# Shaping a minibinder against a cupin domain

The target is a cupin domain-containing protein from Betaproteobacteria, and the binder is an 84-residue miniprotein. All structures and binding effects described here come from computation, not from laboratory measurement.

Target sequence: MGGPDYSPVFGGCVEGDRMMVAVMRAPAGKFADLHSHPNEQWIYILEGRLEFHIEDQVQILGPGAVIYIPAEKLHKAGALPDSDCVFFTCKDAASGLHGTKHPE

Starting binder sequence: SNVIIFNINEALEKLEEEEEEGGGEEILAMALAAAKAMYNAGKPYAKEKGEEELEKILEELLEKFEKLEEKLEEIEKKKKKKKK

Co-folded model of the target and the binder:
């Protein structure tokens, strides 16, 4: 369920009336481009490690990490080269499922 | 709204060290409850859409979240019993 222009992530996704939930896989060493979307988003990392960029900070987040991304907040993420990153995520479905790529 | 980033396991370990987190356990509990609520919202949709594999994965993840929530409650109880 990654976006067509900015994200290499794949996975199963279910969309309800107001919420989308998914378990996604970010392939090892692959990055989603810097982007934003109108949906607020929760991410919970299950396996692997994610290099996460937001608000001028870069963090390496592993299993057990919880991330809340406010609506329209620019962010960028990718799995470290040593393994895929598997994560659970939720977004508001009413705002659409695609983000907007931001020129870096 | 502000970005929130924390690790549940690291937060639980800090709580066991009997250090005051300045409300960190409340934030952790809220984030875990929100994630669990979103899982619960998604599971019936997976069943309705016939996505059996996704439904199974969501159910397993919900069980993991429930175990983490129980561990947080156990740590909080230990903290009160030790009275430190």
């Amino acid at each position: 369920m990654g976006g067509p222009d900015y994200s290499p992530v794949f996975g199963g996704c279910v969309e309800g009336d107001r919420m989308m939930v998914a378990v996604m896989r970010a392939p090892a060493g692959k990055f989603a481009d810097l982007h934003s979307h109108p949906n607020e988003q929760w991410i919970y990392i299950l396996e692997g490690r994610l290099e996460f960029h937001i608000e001028d900070q870069v963090q390496i987040l592993g299993p057990g990490a919880v991330i809340y991304i406010p609506a329209e907040k620019l962010h960028k993420a990718g799995a470290l080269p040593d393994s895929d990153c598997v994560f659970f995520t939720c977004k508001d479905a009413a705002s659409g499922l695609h983000g907007t790529k931001h020129p870096e | 709204s502000n970005v929130i980033i924390f690790n549940i396991n690291e937060a639980l370990e800090k709580l066991e060290e009997e250090e005051e987190e300045g409300g960190g356990e409340e934030i952790l509990a809220m984030a875990l409850a929100a994630a669990k609520a979103m899982y619960n919202a998604g599971k019936p949709y997976a069943k309705e859409k016939g996505e059996e594999e996704l439904e199974k994965i969501l159910e397993e993840l919900l069980e993991k979240f429930e175990k983490l929530e129980e561990k947080l409650e156990e740590i909080e109880k230990k903290k009160k019993k030790k009275k430190k």

The starting design sits on the target in two ways. A short strand near its N terminus pairs with a target strand, with backbone hydrogen bonds from binder Ile4 to target Tyr68 and from binder Phe6 to target Val66. Binder Asn7 and Ile8 continue the pairing at target Pro63 and Gly64. The binder's third and fourth helices lie across a largely hydrophobic surface that includes target Met19, Val23, Trp42, Tyr44, Leu46 and Phe88, and they reach the target loop around Val14.

Each trial makes substitutions in the template, the best design so far, and is compared with it.

## Trial 1: Ala41 to Arg, Tyr45 to Phe, Glu51 to Ala

The predicted effect of these substitutions is that binding gets neither stronger nor weaker. In the binder's third helix, Phe45 keeps tyrosine's contact with target Val14 but loses Glu15 and Gly16. Arg41 only grazes target Val14, and Ala51, in a binder loop, only grazes target Phe10. These peripheral changes may be too small to matter, or may offset each other. The template stays.

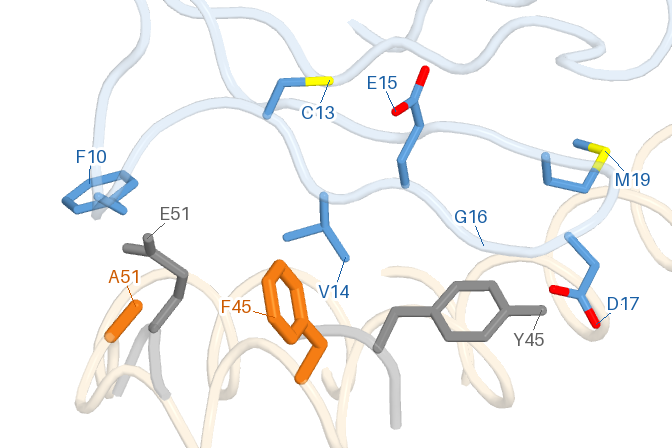
Tyr45 to Phe and Glu51 to Ala near target Phe10, Val14, Glu15 and Gly16, with old side chains gray, new ones orange and target residues blue. The close-ups each come from a single predicted structure, whose polar contacts are dashed; the text goes by what most predictions agree on, which may be fewer bonds.

## Trial 2: Val3 to Ala

After this substitution, the binder is predicted to hold the target about as tightly as the template does. Val3, just before the binder's strand, touches target Ile54, Glu55, Pro70 and Lys73, whereas alanine reaches only Ile54. The lost contacts apparently contribute little. The template is unchanged.

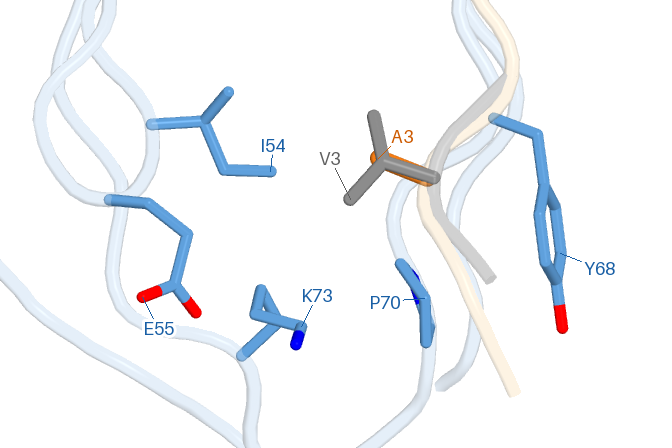
Val3 to Ala beside target Ile54, Glu55, Pro70 and Lys73.

## Trial 3: Ile8 to Leu, Leu54 to Ser

With this pair, predicted binding goes down. In the template, Ile8 starts the first helix and rests against target Tyr44 and Val66, while Leu54 in the fourth helix meets target Gly12, Val14 and Val23. The variant cannot be placed reliably on the target, so its contacts are unknown and neither substitution can be singled out. Both are dropped.

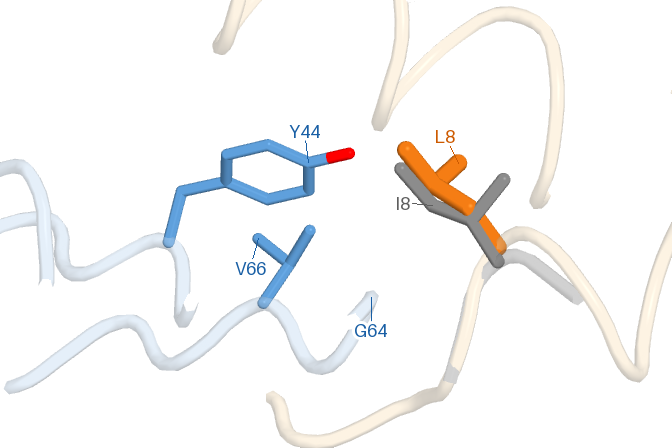
Ile8 to Leu near target Tyr44, Gly64 and Val66.

## Trial 4: Ala41 to Arg, Gly42 to Ala

This variant is expected to bind more tightly than the template. Both positions lie in the third helix. Arg41 reaches target Met19, where alanine had no steady contact, and Ala42 settles against target Val21, which glycine only brushed. Alanine also favors a helix more than glycine does, so better packing and a steadier helix are both plausible causes. The pair is carried forward.

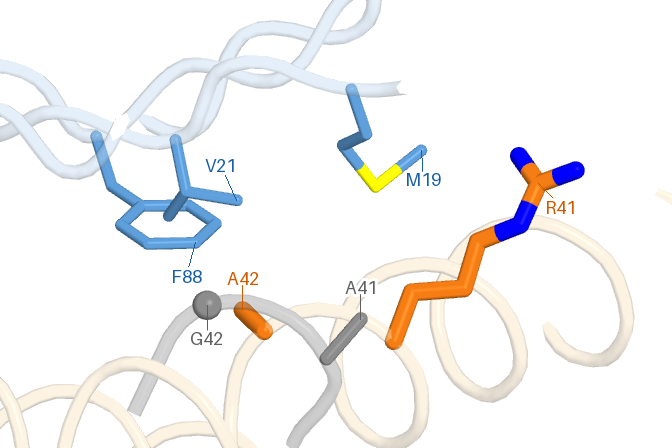
Gly42 to Ala and Ala41 to Arg beside target Met19, Val21 and Phe88.

## Trial 5: Tyr45 to Arg

Arginine here is predicted to leave binding strength about the same. It keeps tyrosine's contacts with target Val14 and Gly16, and adds a hydrogen bond to the backbone of target Glu15 and a salt bridge to target Asp17. However, binder Ala34, Arg41 and Glu53 lose their contacts with target Trp42, Met19 and Phe10, respectively. Exposed charge pairs compete with water and may only repay such losses. Tyr45 stays.

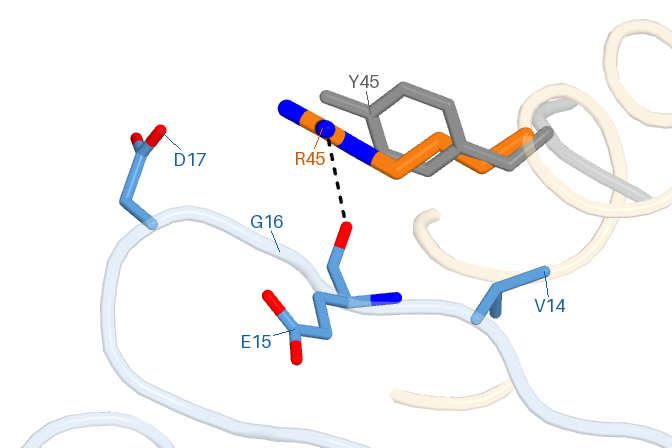
Tyr45 to Arg near target Val14, Glu15, Gly16 and Asp17, with the old binder laid onto the new pose.

## Trial 6: Leu15 to Glu, Gly22 to Glu

After these substitutions, the modelled binder holds on more tightly than the template. Neither position 15, in a loop, nor position 22, in the second helix, touches the target steadily before or after, so contacts do not explain the gain. An effect on the binder's own fold is possible. Both glutamates enter the template.

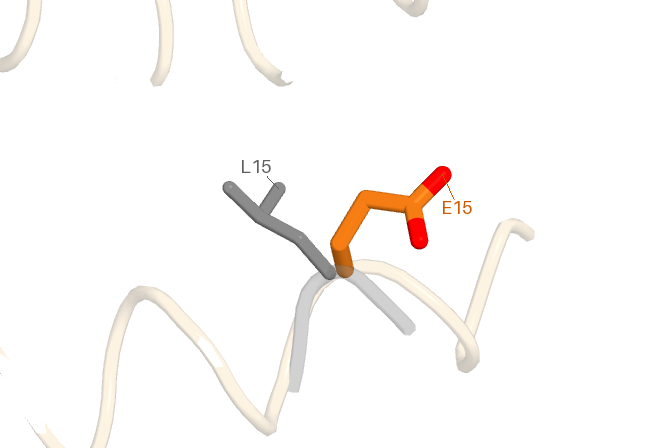
Leu15 to Glu, with no target residue close enough to be drawn.

## Trial 7: Ala34 to Pro, Tyr39 to Phe, Leu61 to Glu

Predicted binding falls sharply with this set. Pro34 loses alanine's contact with target Trp42 and may distort the third helix. Phe39 still meets target Tyr44 and Phe88, but loses target Trp42 and lacks the hydroxyl that bonded to the backbone of target Ile43. In the fourth helix, Glu61 hydrogen-bonds to target Tyr44, where leucine packed, but brings a charge against hydrophobic target Leu46. Any of these could be costly, and none is kept.

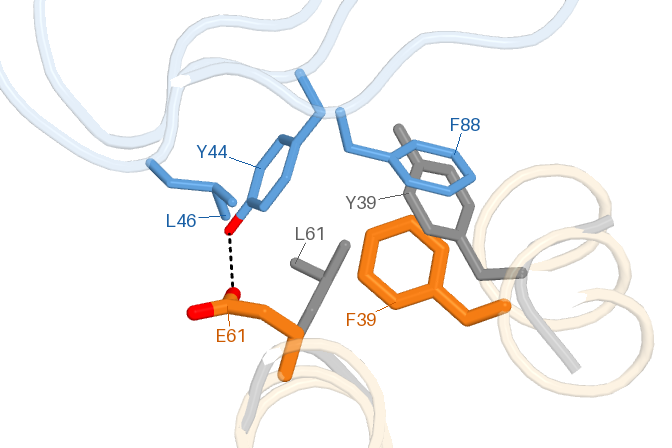
Tyr39 to Phe and Leu61 to Glu near target Tyr44, Leu46 and Phe88, with the old binder laid onto the new pose.

## Trial 8: Ile8 to Phe, Leu61 to Met

This variant is predicted to bind far less tightly than the template. Binder Ile8 normally fits against target Gly64 and Val66, and binder Leu61 against target Tyr44. No dependable pose emerges for the variant. Both replacements are hydrophobic, which suggests that shape matters at one or both sites. The template stays.

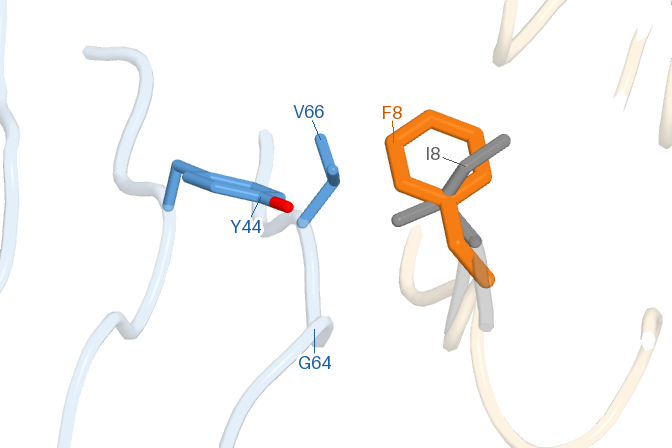
Ile8 to Phe near target Tyr44, Gly64 and Val66.

## Trial 9: Ser1 to Asn, Ile8 to Leu

The predicted effect of this pair is that binding gets weaker. At the binder's tip, Asn1 rests on target Pro70, which serine only skimmed. Leu8 preserves the backbone bond to target Gly64 but trades packing on target Gly64 and Val66 for Tyr44. Every variant replacing Ile8 has fared worse, hinting that isoleucine's branching suits this corner, although it is never changed alone. Neither substitution is kept.

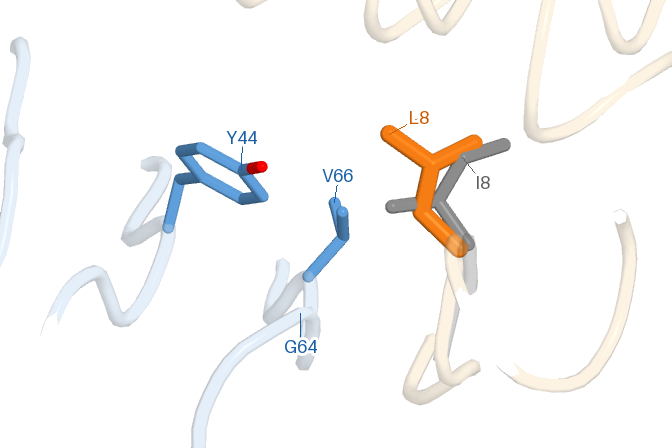
Ile8 to Leu among target Tyr44, Gly64 and Val66.

## Trial 10: Asn9 to Leu, Leu58 to Phe

After these substitutions, the binder is expected to hold on much more loosely. In the template, Asn9 of the first helix lightly touches target Pro63 and Gly64, and Leu58 of the fourth lies against target Phe88. A larger ring might crowd that spot, but the variant's placement is too uncertain to confirm this. The template stands.

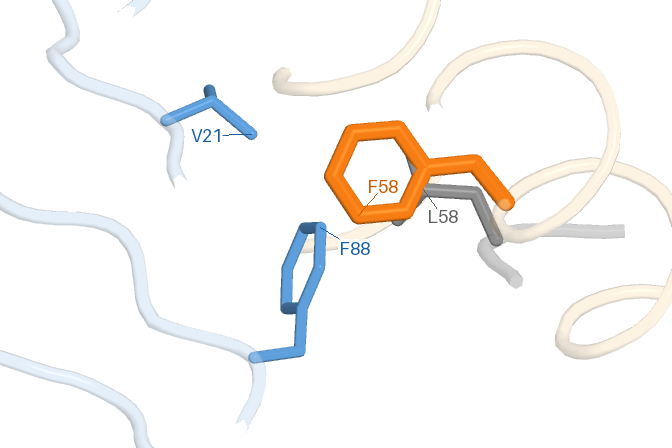
Leu58 to Phe near target Val21 and Phe88, with the variant laid onto the earlier design's pose.

## Trial 11: Ile4 to Lys, Glu51 to Ala

Here computed binding goes down. Lys4 retains isoleucine's backbone bond and packing with target Tyr68, while Ala51 gives up most of glutamate's contact with target Val14. Binder Ala35 also loses target Trp42. The cost could come from either the strand or the loop, and both substitutions are dropped.

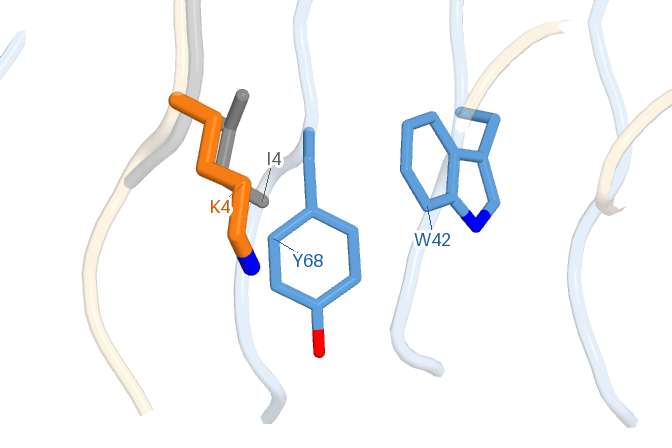
Ile4 to Lys beside target Trp42 and Tyr68.

## Trial 12: Ile4 to Glu, Ile5 to Leu, Ile57 to Val

This variant's predicted binding is far weaker than the template's. In the template's strand, Ile4 pairs with target Tyr68 and Ile5 covers target Phe52 and Leu61. In its fourth helix, Ile57 meets target Tyr44, Leu46 and Phe88. The variant has no trustworthy pose. Losing strand-favoring isoleucines and shortening a packed side chain could each contribute. The template is retained.

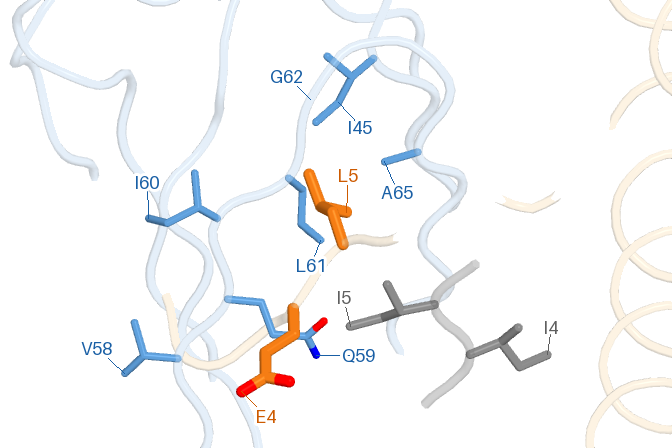
Ile5 to Leu and Ile4 to Glu near target Gln59, Leu61 and Ala65, with the variant laid onto the earlier design's pose.

## Trial 13: Ile4 to Lys

On its own, this substitution is expected to weaken binding, so it could account for the loss in trial 11. The backbone bond and packing with target Tyr68 again survive, while binder Ala35 again loses target Trp42. Isoleucine, branched close to the backbone, probably supports the strand and fits the aromatic surface better than a flexible, charged side chain. Ile4 stays.

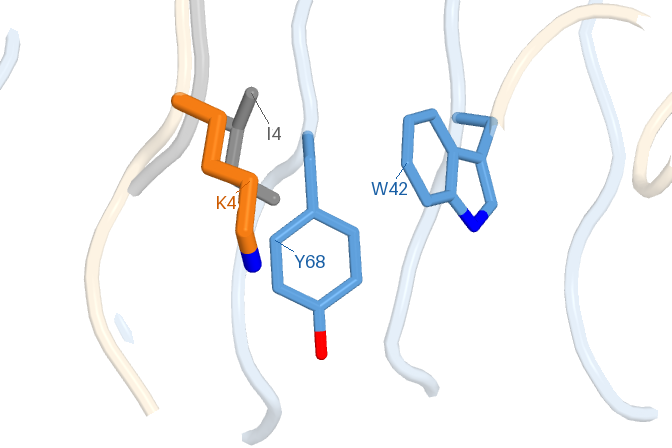
Ile4 to Lys next to target Trp42 and Tyr68.

## Trial 14: Leu54 to Ser

After this substitution, the binder is predicted to hold on more tightly than the template. Leucine touches target Ala22, Val23 and Phe88, and serine keeps only Phe88, but binder Tyr45 gains a hydrogen bond to the backbone of target Gly16. The smaller side chain may let the helices settle better. The loss in trial 3 may therefore reflect Ile8 to Leu, though that template was different. Ser54 is carried forward.

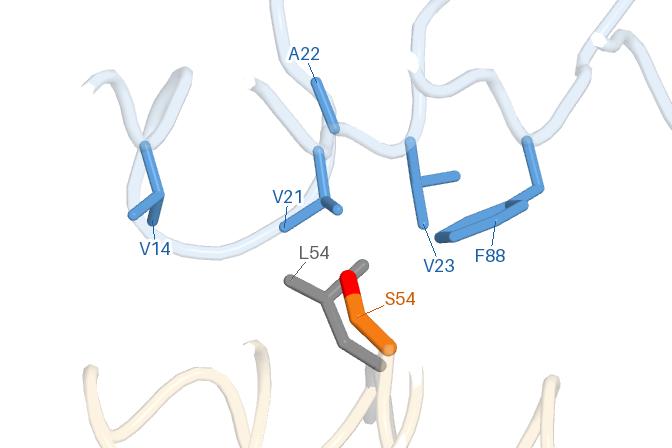
Leu54 to Ser near target Ala22, Val23 and Phe88.

## Trial 15: Asn2 to Pro, Val3 to Ala, Glu51 to His

With these substitutions, predicted binding goes up. Pro2, like asparagine, makes only glancing contact near target Tyr68 and Pro70, but may stiffen the terminus. Ala3 keeps target Ile54, releases target Pro70 and Lys73, and gains a backbone hydrogen bond with target Glu55. His51 keeps glutamate's contact with target Val14 and adds a hydrogen bond to the backbone of target Phe10. Ala3 alone made no clear difference in trial 2, so its partners or the combination may be responsible. All three join the template.

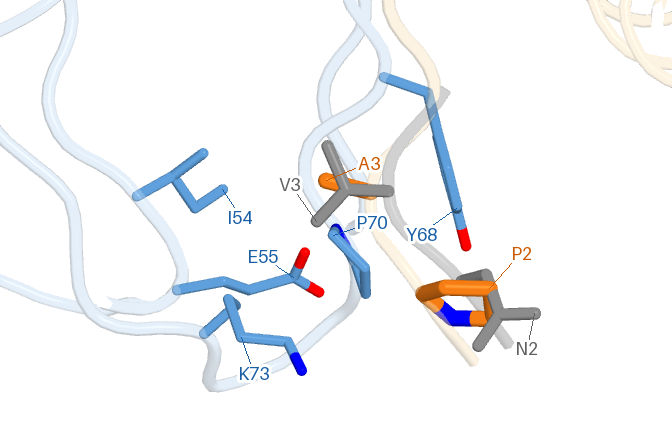
Val3 to Ala and Asn2 to Pro beside target Ile54, Glu55, Tyr68 and Pro70.

## Trial 16: Lys83 to Ala

This variant is expected to bind about as tightly as the template. Position 83 lies at the far end of the fourth helix, and neither side chain makes steady contact with the target, which fits the lack of change. Lys83 stays.

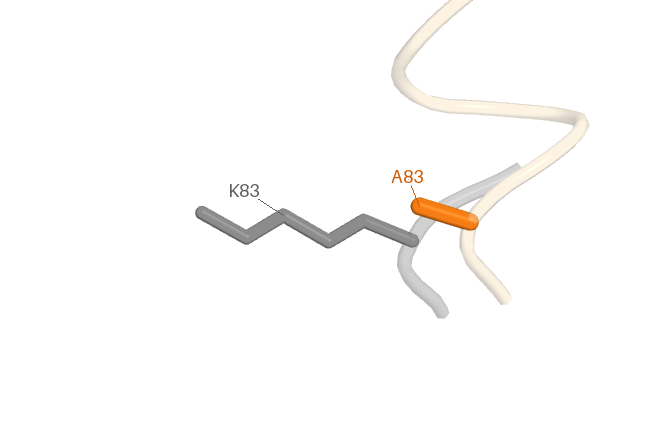
Lys83 to Ala, with no target residue near enough to appear.

## Trial 17: Asn7 to Val, His51 to Met

The predicted effect of this pair is that binding gets much weaker. In the template, Asn7 ends the strand with a hydrogen bond to the backbone of target Pro63, and His51 bonds to that of target Phe10. The variant cannot be positioned with confidence. Its nonpolar side chains could not donate such bonds, a plausible reason for the loss. Neither is kept.

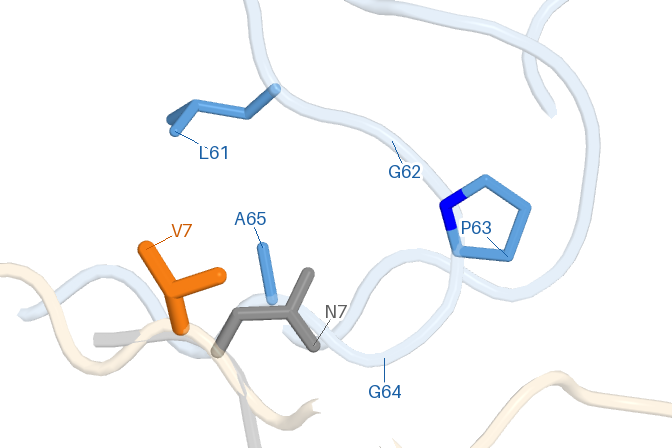
Asn7 to Val near target Pro63, Gly64 and Ala65.

## The resulting design

The best design is the one from trial 15. It has a confidently modelled interface and is predicted to bind far better than the start. It carries Asn2 to Pro, Val3 to Ala, Leu15 to Glu, Gly22 to Glu, Ala41 to Arg, Gly42 to Ala, Glu51 to His and Leu54 to Ser.

Final binder sequence: SPAIIFNINEALEKEEEEEEEEGGEEILAMALAAAKAMYNRAKPYAKEKGHEESEKILEELLEKFEKLEEKLEEIEKKKKKKKK

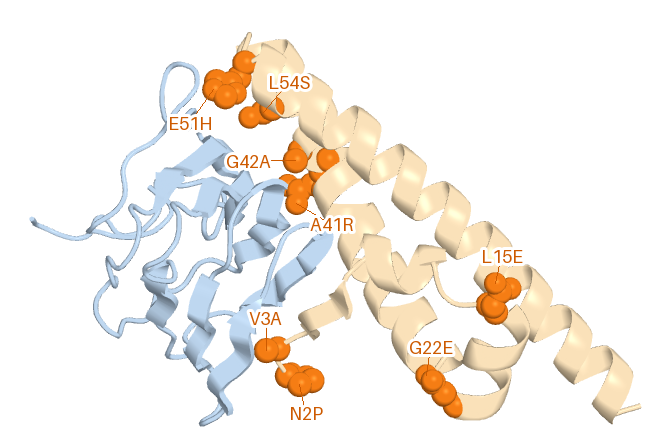
The whole final complex, with the target pale blue, the binder pale orange and side chains that differ from the start as orange spheres.

## What this target wants from a binder

The predictions favor backbone pairing along target Gly64 to Tyr68, supported by hydrophobic binder residues Ile4, Ile5, Phe6 and Ile8, with Asn7 bonding to target Pro63. The evidence is most direct for Ile4, where lysine alone lowers predicted binding.

On the neighboring surface, they favor close-fitting hydrophobic and aromatic side chains: binder Ala34, Ala35, Met38 and Tyr39 around target Trp42, and binder Ile57, Leu58 and Leu61 over target Tyr44, Leu46 and Phe88. At binder position 54, a small serine is preferred to leucine.

At the rim, the favored design uses side chains that can both pack and make polar bonds. Binder Arg41 forms a salt bridge with target Asp92, Tyr45 bonds to the backbone of target Gly16 and Met19, and His51 to that of target Phe10.

The predictions argue against charge at binder position 4. More tentatively, since these changes came in combinations, they disfavor replacing Ile8, putting proline in the third helix, adding bulk at position 58 or charge at position 61, and removing the hydrogen-bonding groups at positions 7, 39 and 51.